The target is a DUF4258 domain-containing protein from Thermoproteaceae.

Target sequence: MCELTFHAEQRLRLRIYELKSSGVCIDDFEQEIIKAIEHACNGEYVNARNNQRILCMPINKCSNVMVIIIYTPIKYNGKKIKIITVIPTTKDKTIKRYCNYYKS

Starting minibinder: QKDIFEFVSNIKNIVAEFKKYGPDMPKKLFKQYIKLQKEIPELVESGSVDAKYISKLLDMLDDLEELLRDFFFKFFIYQ

The predicted pose of the binder on its target:
Amino acid sequence: MCELTFHAEQRLRLRIYELKSSGVCIDDFEQEIIKAIEHACNGEYVNARNNQRILCMPINKCSNVMVIIIYTPIKYNGKKIKIITVIPTTKDKTIKRYCNYYKS
Amino acid sequence: QKDIFEFVSNIKNIVAEFKKYGPDMPKKLFKQYIKLQKEIPELVESGSVDAKYISKLLDMLDDLEELLRDFFFKFFIYQ
């Protein structure tokens, strides 16, 4: 169904390490990131551009963290979706750039 | 072993080169990014850097990836 690039796996592991060290998350927060990846693997997204689909999901166990998942549909080796990167972030500028916000 | 200031400087240089030359230097910029990606885990594993500086470095790496991802899309999907 779905595959992470080696790049995405590496970036995710570093961000999990950083989030654990920062104290902004409680235990088991990484399960929410895994669930967000599962939503992307089911084809969910809130924005799309240039063959890239973007899913944004808040992490309830972390203060002000949004998980941004960028993926593309791909037909390769029985897989339908390739996760290009996973960006857990607190940076408002990055969140606004990737995620549609509800407004008036 | 490189310290964190060398990584920050390298990221800033890649960003500056991309903004100045963009599509005229595509493979060179991607190779520089891949080199940074391979070396940053070694810095983190050293245990010598405060978590807040690691957080800033990863934010800078995310921003650099954003600049490069649209241009090098096919290279990213086969990493």
């Amino acid at each position: 169904m779905c595959e992470l690039t080696f790049h995405a796996e590496q970036r995710l592991r570093l961000r999990i390490y950083e989030l654990k060290s920062s104290g902004v998350c409680i235990d088991d927060f990484e399960q929410e990131i895994i669930k967000a990846i599962e939503h992307a693997c089911n084809g969910e997204y809130v924005n799309a551009r240039n063959n890239q689909r973007i899913l944004c999901m808040p992490i309830n166990k972390c203060s002000n963290v949004m998980v941004i998942i960028i993926y593309t549909p791909i037909k390769y080796n029985g897989k339908k979706i390739k996760i290009i990167t996973v960006i857990p972030t607190t940076k408002d500028k990055t969140i606004k750039r990737y995620c549609n916000y509800y407004k008036s | 072993q490189k310290d964190i200031f060398e990584f920050v400087s390298n990221i800033k240089n890649i960003v500056a080169e991309f903004k100045k030359y963009g599509p005229d230097m595509p493979k060179k910029l991607f190779k520089q990014y891949i080199k940074l990606q391979k070396e940053i885990p070694e810095l983190v594993e050293s245990g010598s850097v405060d978590a807040k500086y690691i957080s800033k470095l990863l934010d800078m790496l995310d921003d650099l990836e954003e600049l490069l991802r649209d241009f090098f899309f096919k290279f990213f999907i086969y990493q």

All structures and binding effects described here are predicted by computation; none is measured in a laboratory.

The first step changes the binder's Y to P at position 33, and the variant ranks far worse than the starting design. Y33, in the second helix, rests against the target's H7; with proline there, the binder cannot be placed reliably on the target. Proline removes the aromatic ring and cannot donate a helical backbone hydrogen bond, so both packing and helix shape may suffer. The starting design stays.

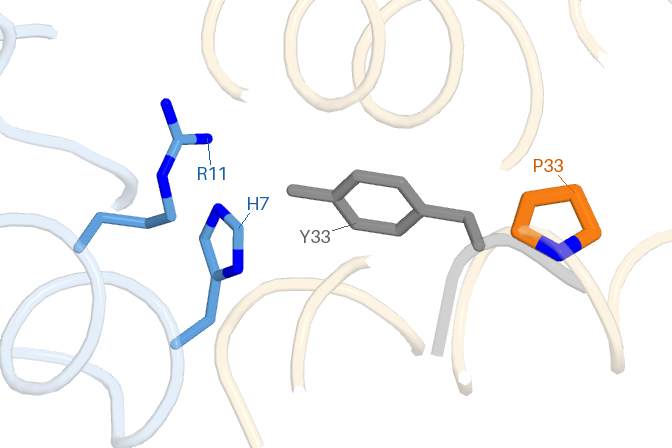
Y to P at position 33, laid onto the earlier pose, with the old side chain gray, the new one orange and target residues H7 and R11 blue. The close-ups each come from a single predicted structure, whose polar contacts are dashed; a bond that most other predictions lack is treated as absent in the text.

The second step, I to E at position 34, comes out ahead in the prediction. Neither side chain makes steady contact with the target from this spot in the second helix, so the benefit is probably indirect. Elsewhere, the binder's E66 gains a salt bridge to target R49 and its D70 a hydrogen bond to target N50, although its Y33 leaves target H7. E34 is carried forward.

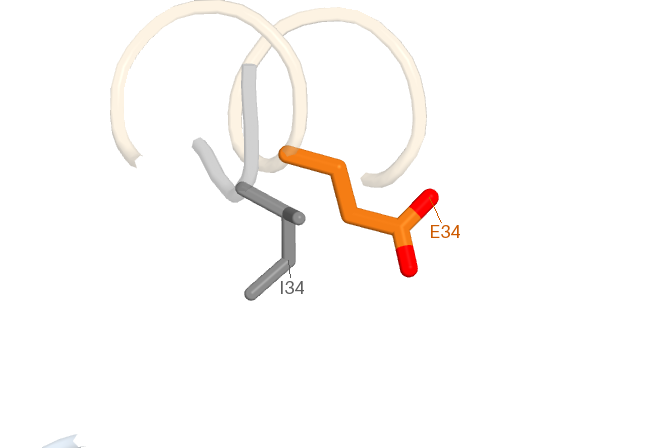
I to E at position 34, with no target residue near enough to draw.

Changing A to F at position 51 gives a much poorer predicted binder than the best design so far. Both residues, in the third helix, touch the target's S21, so the ring finds no new partner. Other contacts shift, with binder I54 losing target E18 and binder E65 its hydrogen bond to target H7. The added bulk may nudge the helix out of place, and A51 stays.

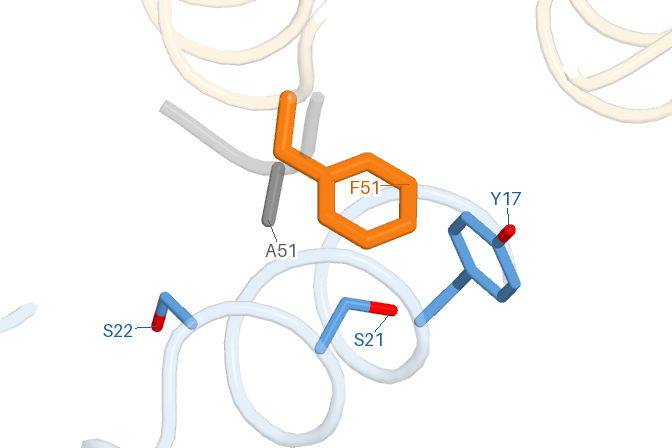
A to F at position 51, beside target Y17, S21 and S22.

The fourth step combines P to E at position 41, I to V at position 54 and F to Y at position 73, and is expected to hurt greatly. Binder E41 keeps proline's contact with target L14 and now hydrogen bonds to Q10. The shorter V54 only grazes target E18, against which isoleucine sits, and binder Y73 trades the target's T72 and I84 for Q52. Reduced packing is a plausible cause, but no replacement can be blamed alone. None is kept.

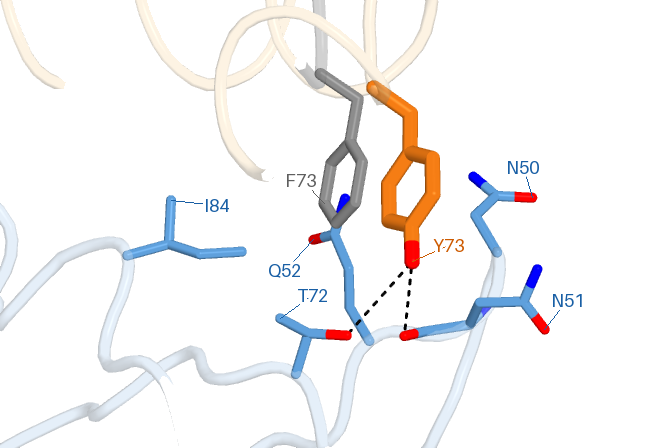
F to Y at position 73, among target N50, N51, Q52, T72 and I84.

Made alone, P to L at position 41 ranks far worse. The proline, in the second helix, touches target Q10 and L14, whereas leucine here touches only L14. In the third helix, binder I54 loses target E18, and binder D59 comes close to that same negatively charged residue. Leucine normally suits a helix better than proline, but in this design it seems to unsettle the wider interface, and it is set aside.

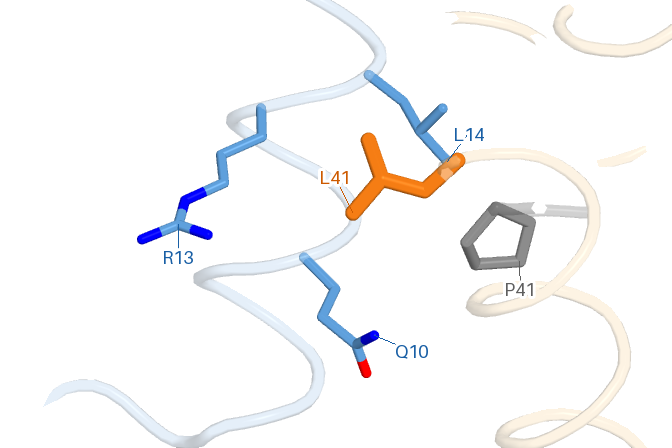
P to L at position 41, near target Q10, R13 and L14.

The sixth step pairs L to I at position 58 with E to L at position 65, and comes out far behind. Binder L58 lies against target L14 and R15, while binder E65 hydrogen bonds to target H7 and forms a salt bridge with R11. The variant has no dependable bound arrangement and is dropped. Leucine cannot make glutamate's polar contacts, and isoleucine's branch near the backbone may also fit poorly.

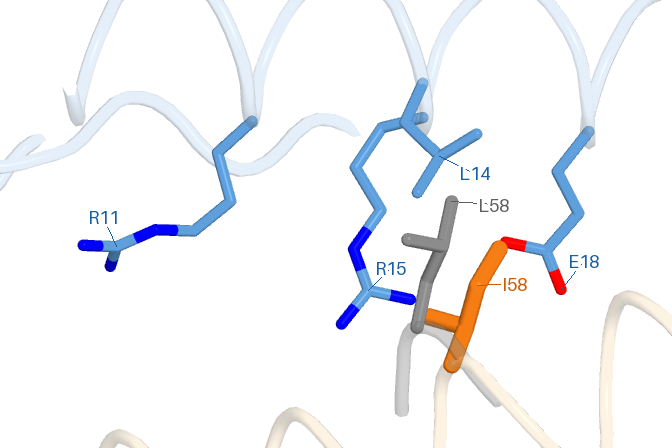
L to I at position 58, with target R11, L14, R15 and E18.

Next, E to D at position 65 and E to R at position 66 together make a far poorer predicted binder. The binder's two glutamates pair with target arginines, E65 with R11 and E66 with R49 and R97. After the change, no convincing complex emerges. Aspartate may be too short, and arginine brings positive charge to an already positive patch. Neither is adopted.

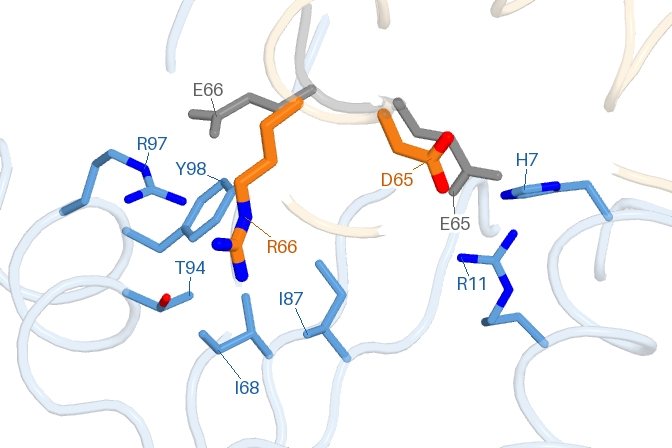
E to D at position 65 and E to R at position 66, laid onto the earlier pose near target H7, R11, R97 and Y98.

The eighth step makes A to F at position 51, R to V at position 69 and F to P at position 75, and ranks far worse. Beforehand, binder A51 touches target S21, binder R69 hydrogen bonds to target Q52 and Y98, and binder F75 has no lasting target contact. Afterwards the binder's placement is uncertain. Extra bulk, lost hydrogen bonds and a proline in the third helix could each contribute, and all are discarded.

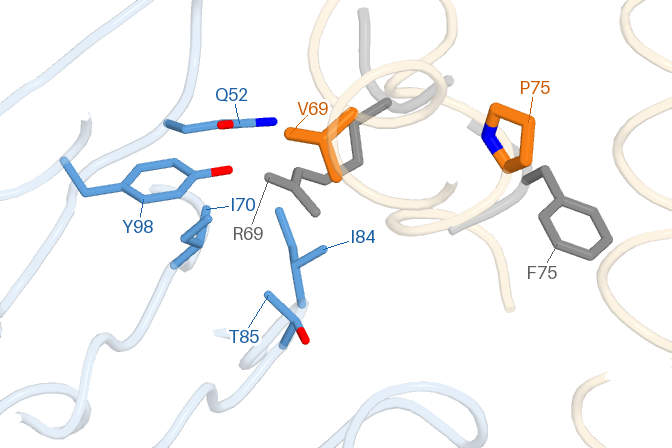
R to V at position 69 and F to P at position 75, with target Q52, I84 and Y98 among the residues drawn.

By itself, R to V at position 69 is also expected to hurt badly. Valine touches target I84 and makes a backbone hydrogen bond with Q52, but its short nonpolar side chain cannot reproduce arginine's bonds to target Q52 and Y98. Distant packing goes too, including binder V44 against target L14, which suggests a shift of the whole binder. R69 is retained.

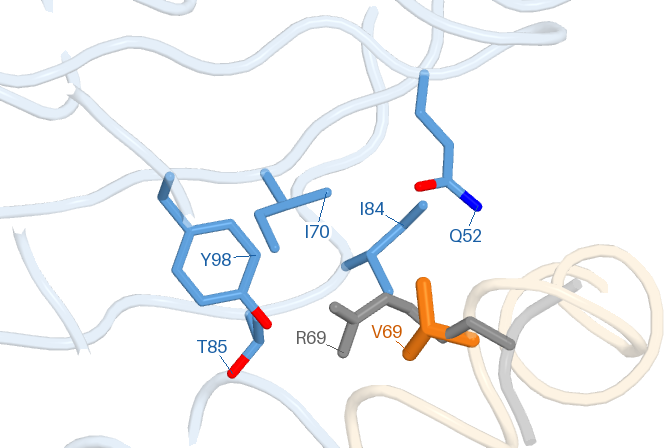
R to V at position 69, facing target Q52, I70, I84, T85 and Y98.

The tenth step, E to D at position 66 with I to D at position 77, ranks worse. Binder D66 preserves the salt bridges to target R49 and R97. Binder D77, however, loses isoleucine's backbone hydrogen bond to target K82 and only brushes the surface, while binder R69 and D70 lose their bonds to target Q52. These losses may explain the result, though the replacements are not separated. Both are dropped.

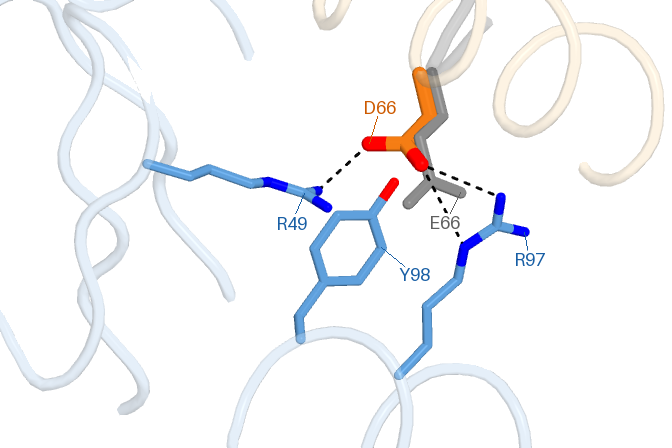
E to D at position 66, beside target R49, R97 and Y98.

With D to Y at position 59, the design falls far behind in the prediction. Binder D59, in the third helix, forms a salt bridge with target R15 and touches K91; the tyrosine variant finds no trustworthy fit. A small acid probably suits these basic neighbours better than a large neutral ring, and D59 stays.

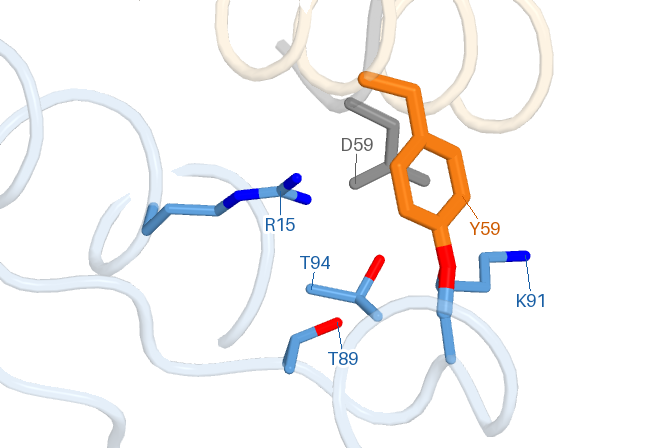
D to Y at position 59, near target R15, T89, K91 and T94.

The twelfth step brings D to E at position 62, E to Q at position 65 and Q to L at position 79, giving a much poorer predicted binder. Binder D62 bridges target R11 and R15, binder E65 also pairs with R11, and the binder's terminal Q79 bonds backbone to backbone with target F6. The variant cannot be positioned with confidence and is rejected. Lengthening one acid and neutralising the other may disrupt the charge network, although the individual effects are unknown.

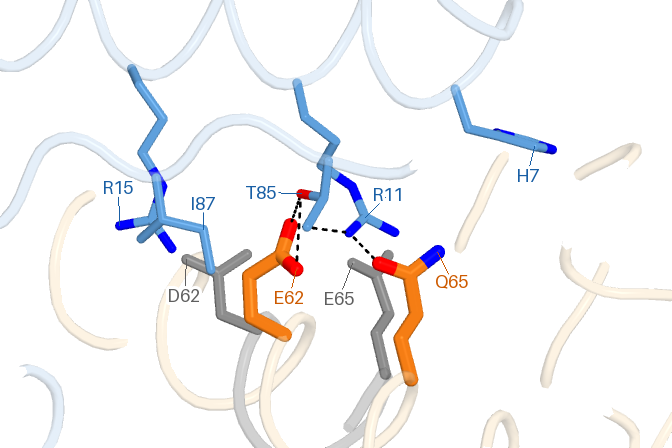
D to E at position 62 and E to Q at position 65, with target H7, R11, R15, T85 and I87.

Combining D to G at position 24 with F to M at position 76 ranks far worse. Binder position 24, in a loop, has no steady target contact either way. Binder F76 leans on target H7, whereas methionine finds no regular partner, and binder E65 also loses its bond to H7. The missing ring or a more flexible loop could be responsible. Neither change is kept.

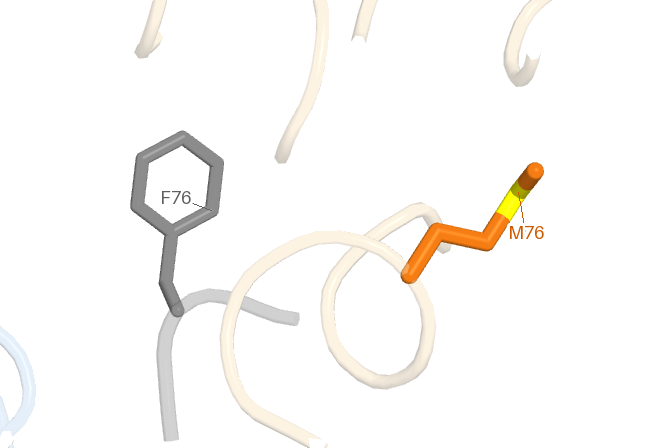
F to M at position 76, with the old binder laid onto the new pose and no target residue close enough to draw.

The fourteenth step makes L to N at position 58, E to Y at position 66 and I to Y at position 77, and yields a better predicted binder. Where leucine lies against target L14 and R15, binder N58 still touches L14 and hydrogen bonds to target R11, E18 and the L14 backbone. An amide can both donate and accept hydrogen bonds, which plausibly suits this site of mixed charge. Binder Y66 gives up glutamate's salt bridges but stays against target R97 and Y98. Binder Y77 moves its backbone hydrogen bond from target K82 to K75 and settles against target T72, P73 and K75. Meanwhile binder Y33 regains target H7, and binder P41 draws away from target Q10 and L14. The credit belongs to the set, and all three replacements are carried forward.

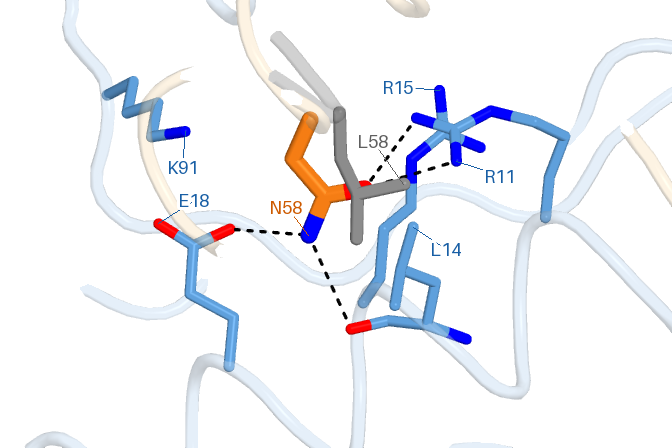
L to N at position 58, among target R11, L14, R15, E18 and K91.

On this new background, E to Q at position 39 plus P to L at position 41 is expected to help. Binder position 39 has no steady target contact before or after. Binder P41 now only skims target Q10, R13 and L14, and leucine reaches each of them. The same leucine ranks far worse in the fifth step, so its value seems to depend on context: the intervening changes may have made room, or Q39 may contribute. Both replacements join the best design so far.

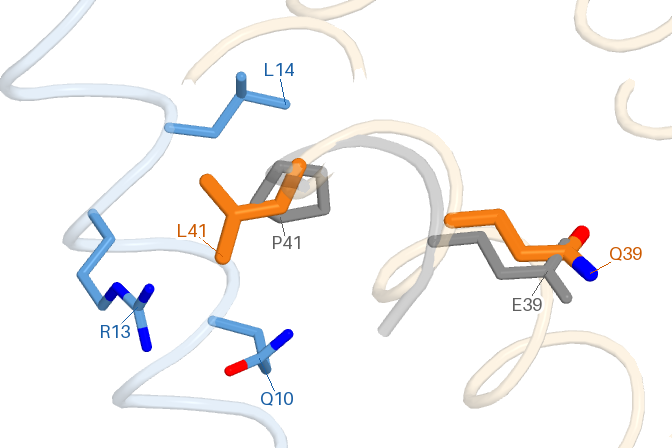
P to L at position 41 and E to Q at position 39, with target Q10, R13 and L14.

The sixteenth step, D to W at position 62 with F to N at position 76, comes out far behind. Binder D62 now forms salt bridges with target R11, R15 and K91, and binder F76 covers target T5 and I84. No reliable complex is predicted for the variant, which is discarded. Tryptophan probably crowds the basic cluster without balancing its charge, while asparagine offers little nonpolar surface.

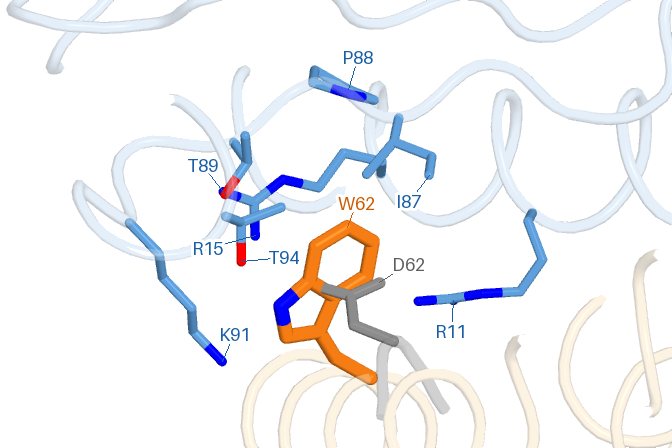
D to W at position 62, surrounded by target residues including R11, R15, I87 and K91.

Together, G to D at position 22 and R to V at position 69 rank worse. Neither residue at binder loop position 22 holds a target contact. Binder R69 now lies against the like-charged target R49, while valine scarcely reaches target R49, Q52 or I70. Any relief of repulsion may be outweighed by lost packing, or the loop may need glycine's flexibility. The best design so far is unchanged.

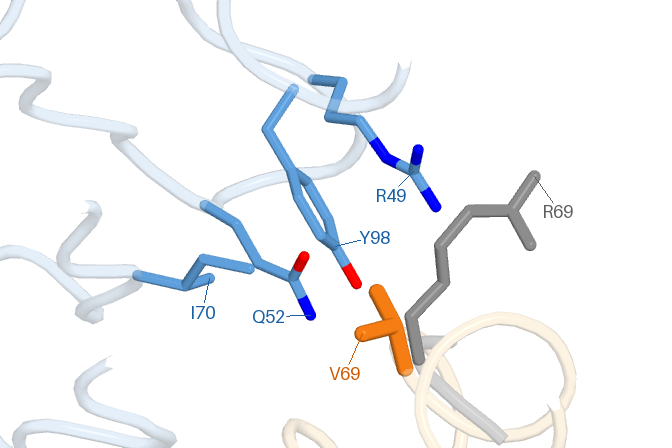
R to V at position 69, near target R49, Q52, I70 and Y98.

The eighteenth step, I to L at position 40, is expected to hurt. In the second helix, isoleucine hardly meets target L14, whereas leucine sits against it. Yet binder Y33 loses its hydrogen bond to target H7 and binder F72 leaves target I84, while other packing is gained. These mixed changes do not clearly explain the outcome, and I40 stays.

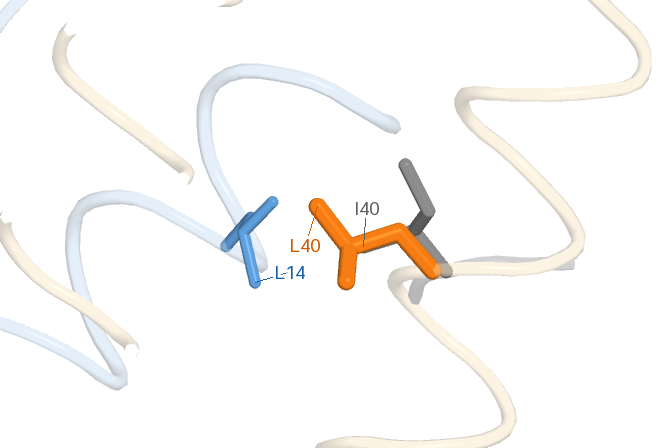
I to L at position 40, next to target L14.

The best design overall comes from the fifteenth step and ranks far better than the start, with a confidently predicted interface. It carries I to E at position 34, E to Q at position 39, P to L at position 41, L to N at position 58, E to Y at position 66 and I to Y at position 77.

Final sequence: QKDIFEFVSNIKNIVAEFKKYGPDMPKKLFKQYEKLQKQILELVESGSVDAKYISKLNDMLDDLEYLLRDFFFKFFYYQ

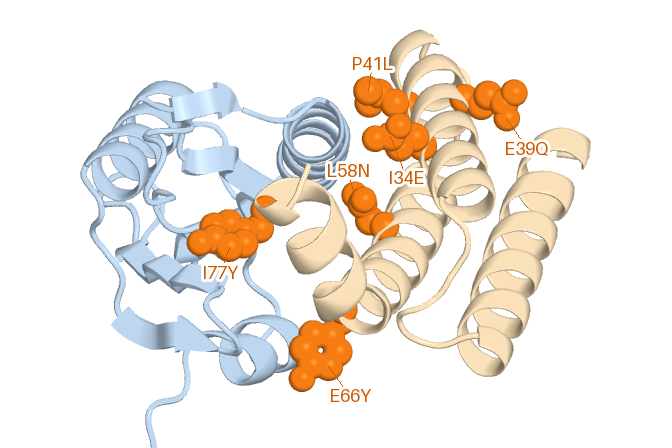
The whole final complex, with the target pale blue, the binder pale orange and side chains that differ from the start as orange spheres.

Against this target, the predictions favor a third helix that presents acids to a basic surface. Binder D59, D62 and E65 serve the target's cluster of R11, R15 and K91, with E65 also bonding to target H7 and T85. Every variant that alters one of these acids ranks far worse, though only D59 is changed alone. Binder D63 and D70 add further salt bridges. The favored combination also has a small amide at binder position 58, between target R11 and E18, and tyrosines at positions 66 and 77, so an acid at 66 is not essential.

Around this polar centre, the predictions favor sizeable side chains that lie against the target: binder Y33 on target H7, binder F72 and F76 on target I84, binder F73 on target T72, and arginine rather than valine at binder position 69. Glutamate at binder position 34 is expected to help without direct contact, while leucine at 41 comes out ahead only alongside the other retained replacements. The changes to avoid in the binder are new prolines within helices, neutral or bulky substitutes for the central acids, phenylalanine at 51, leucine at 40 and, less certainly, loss of the ring at 76.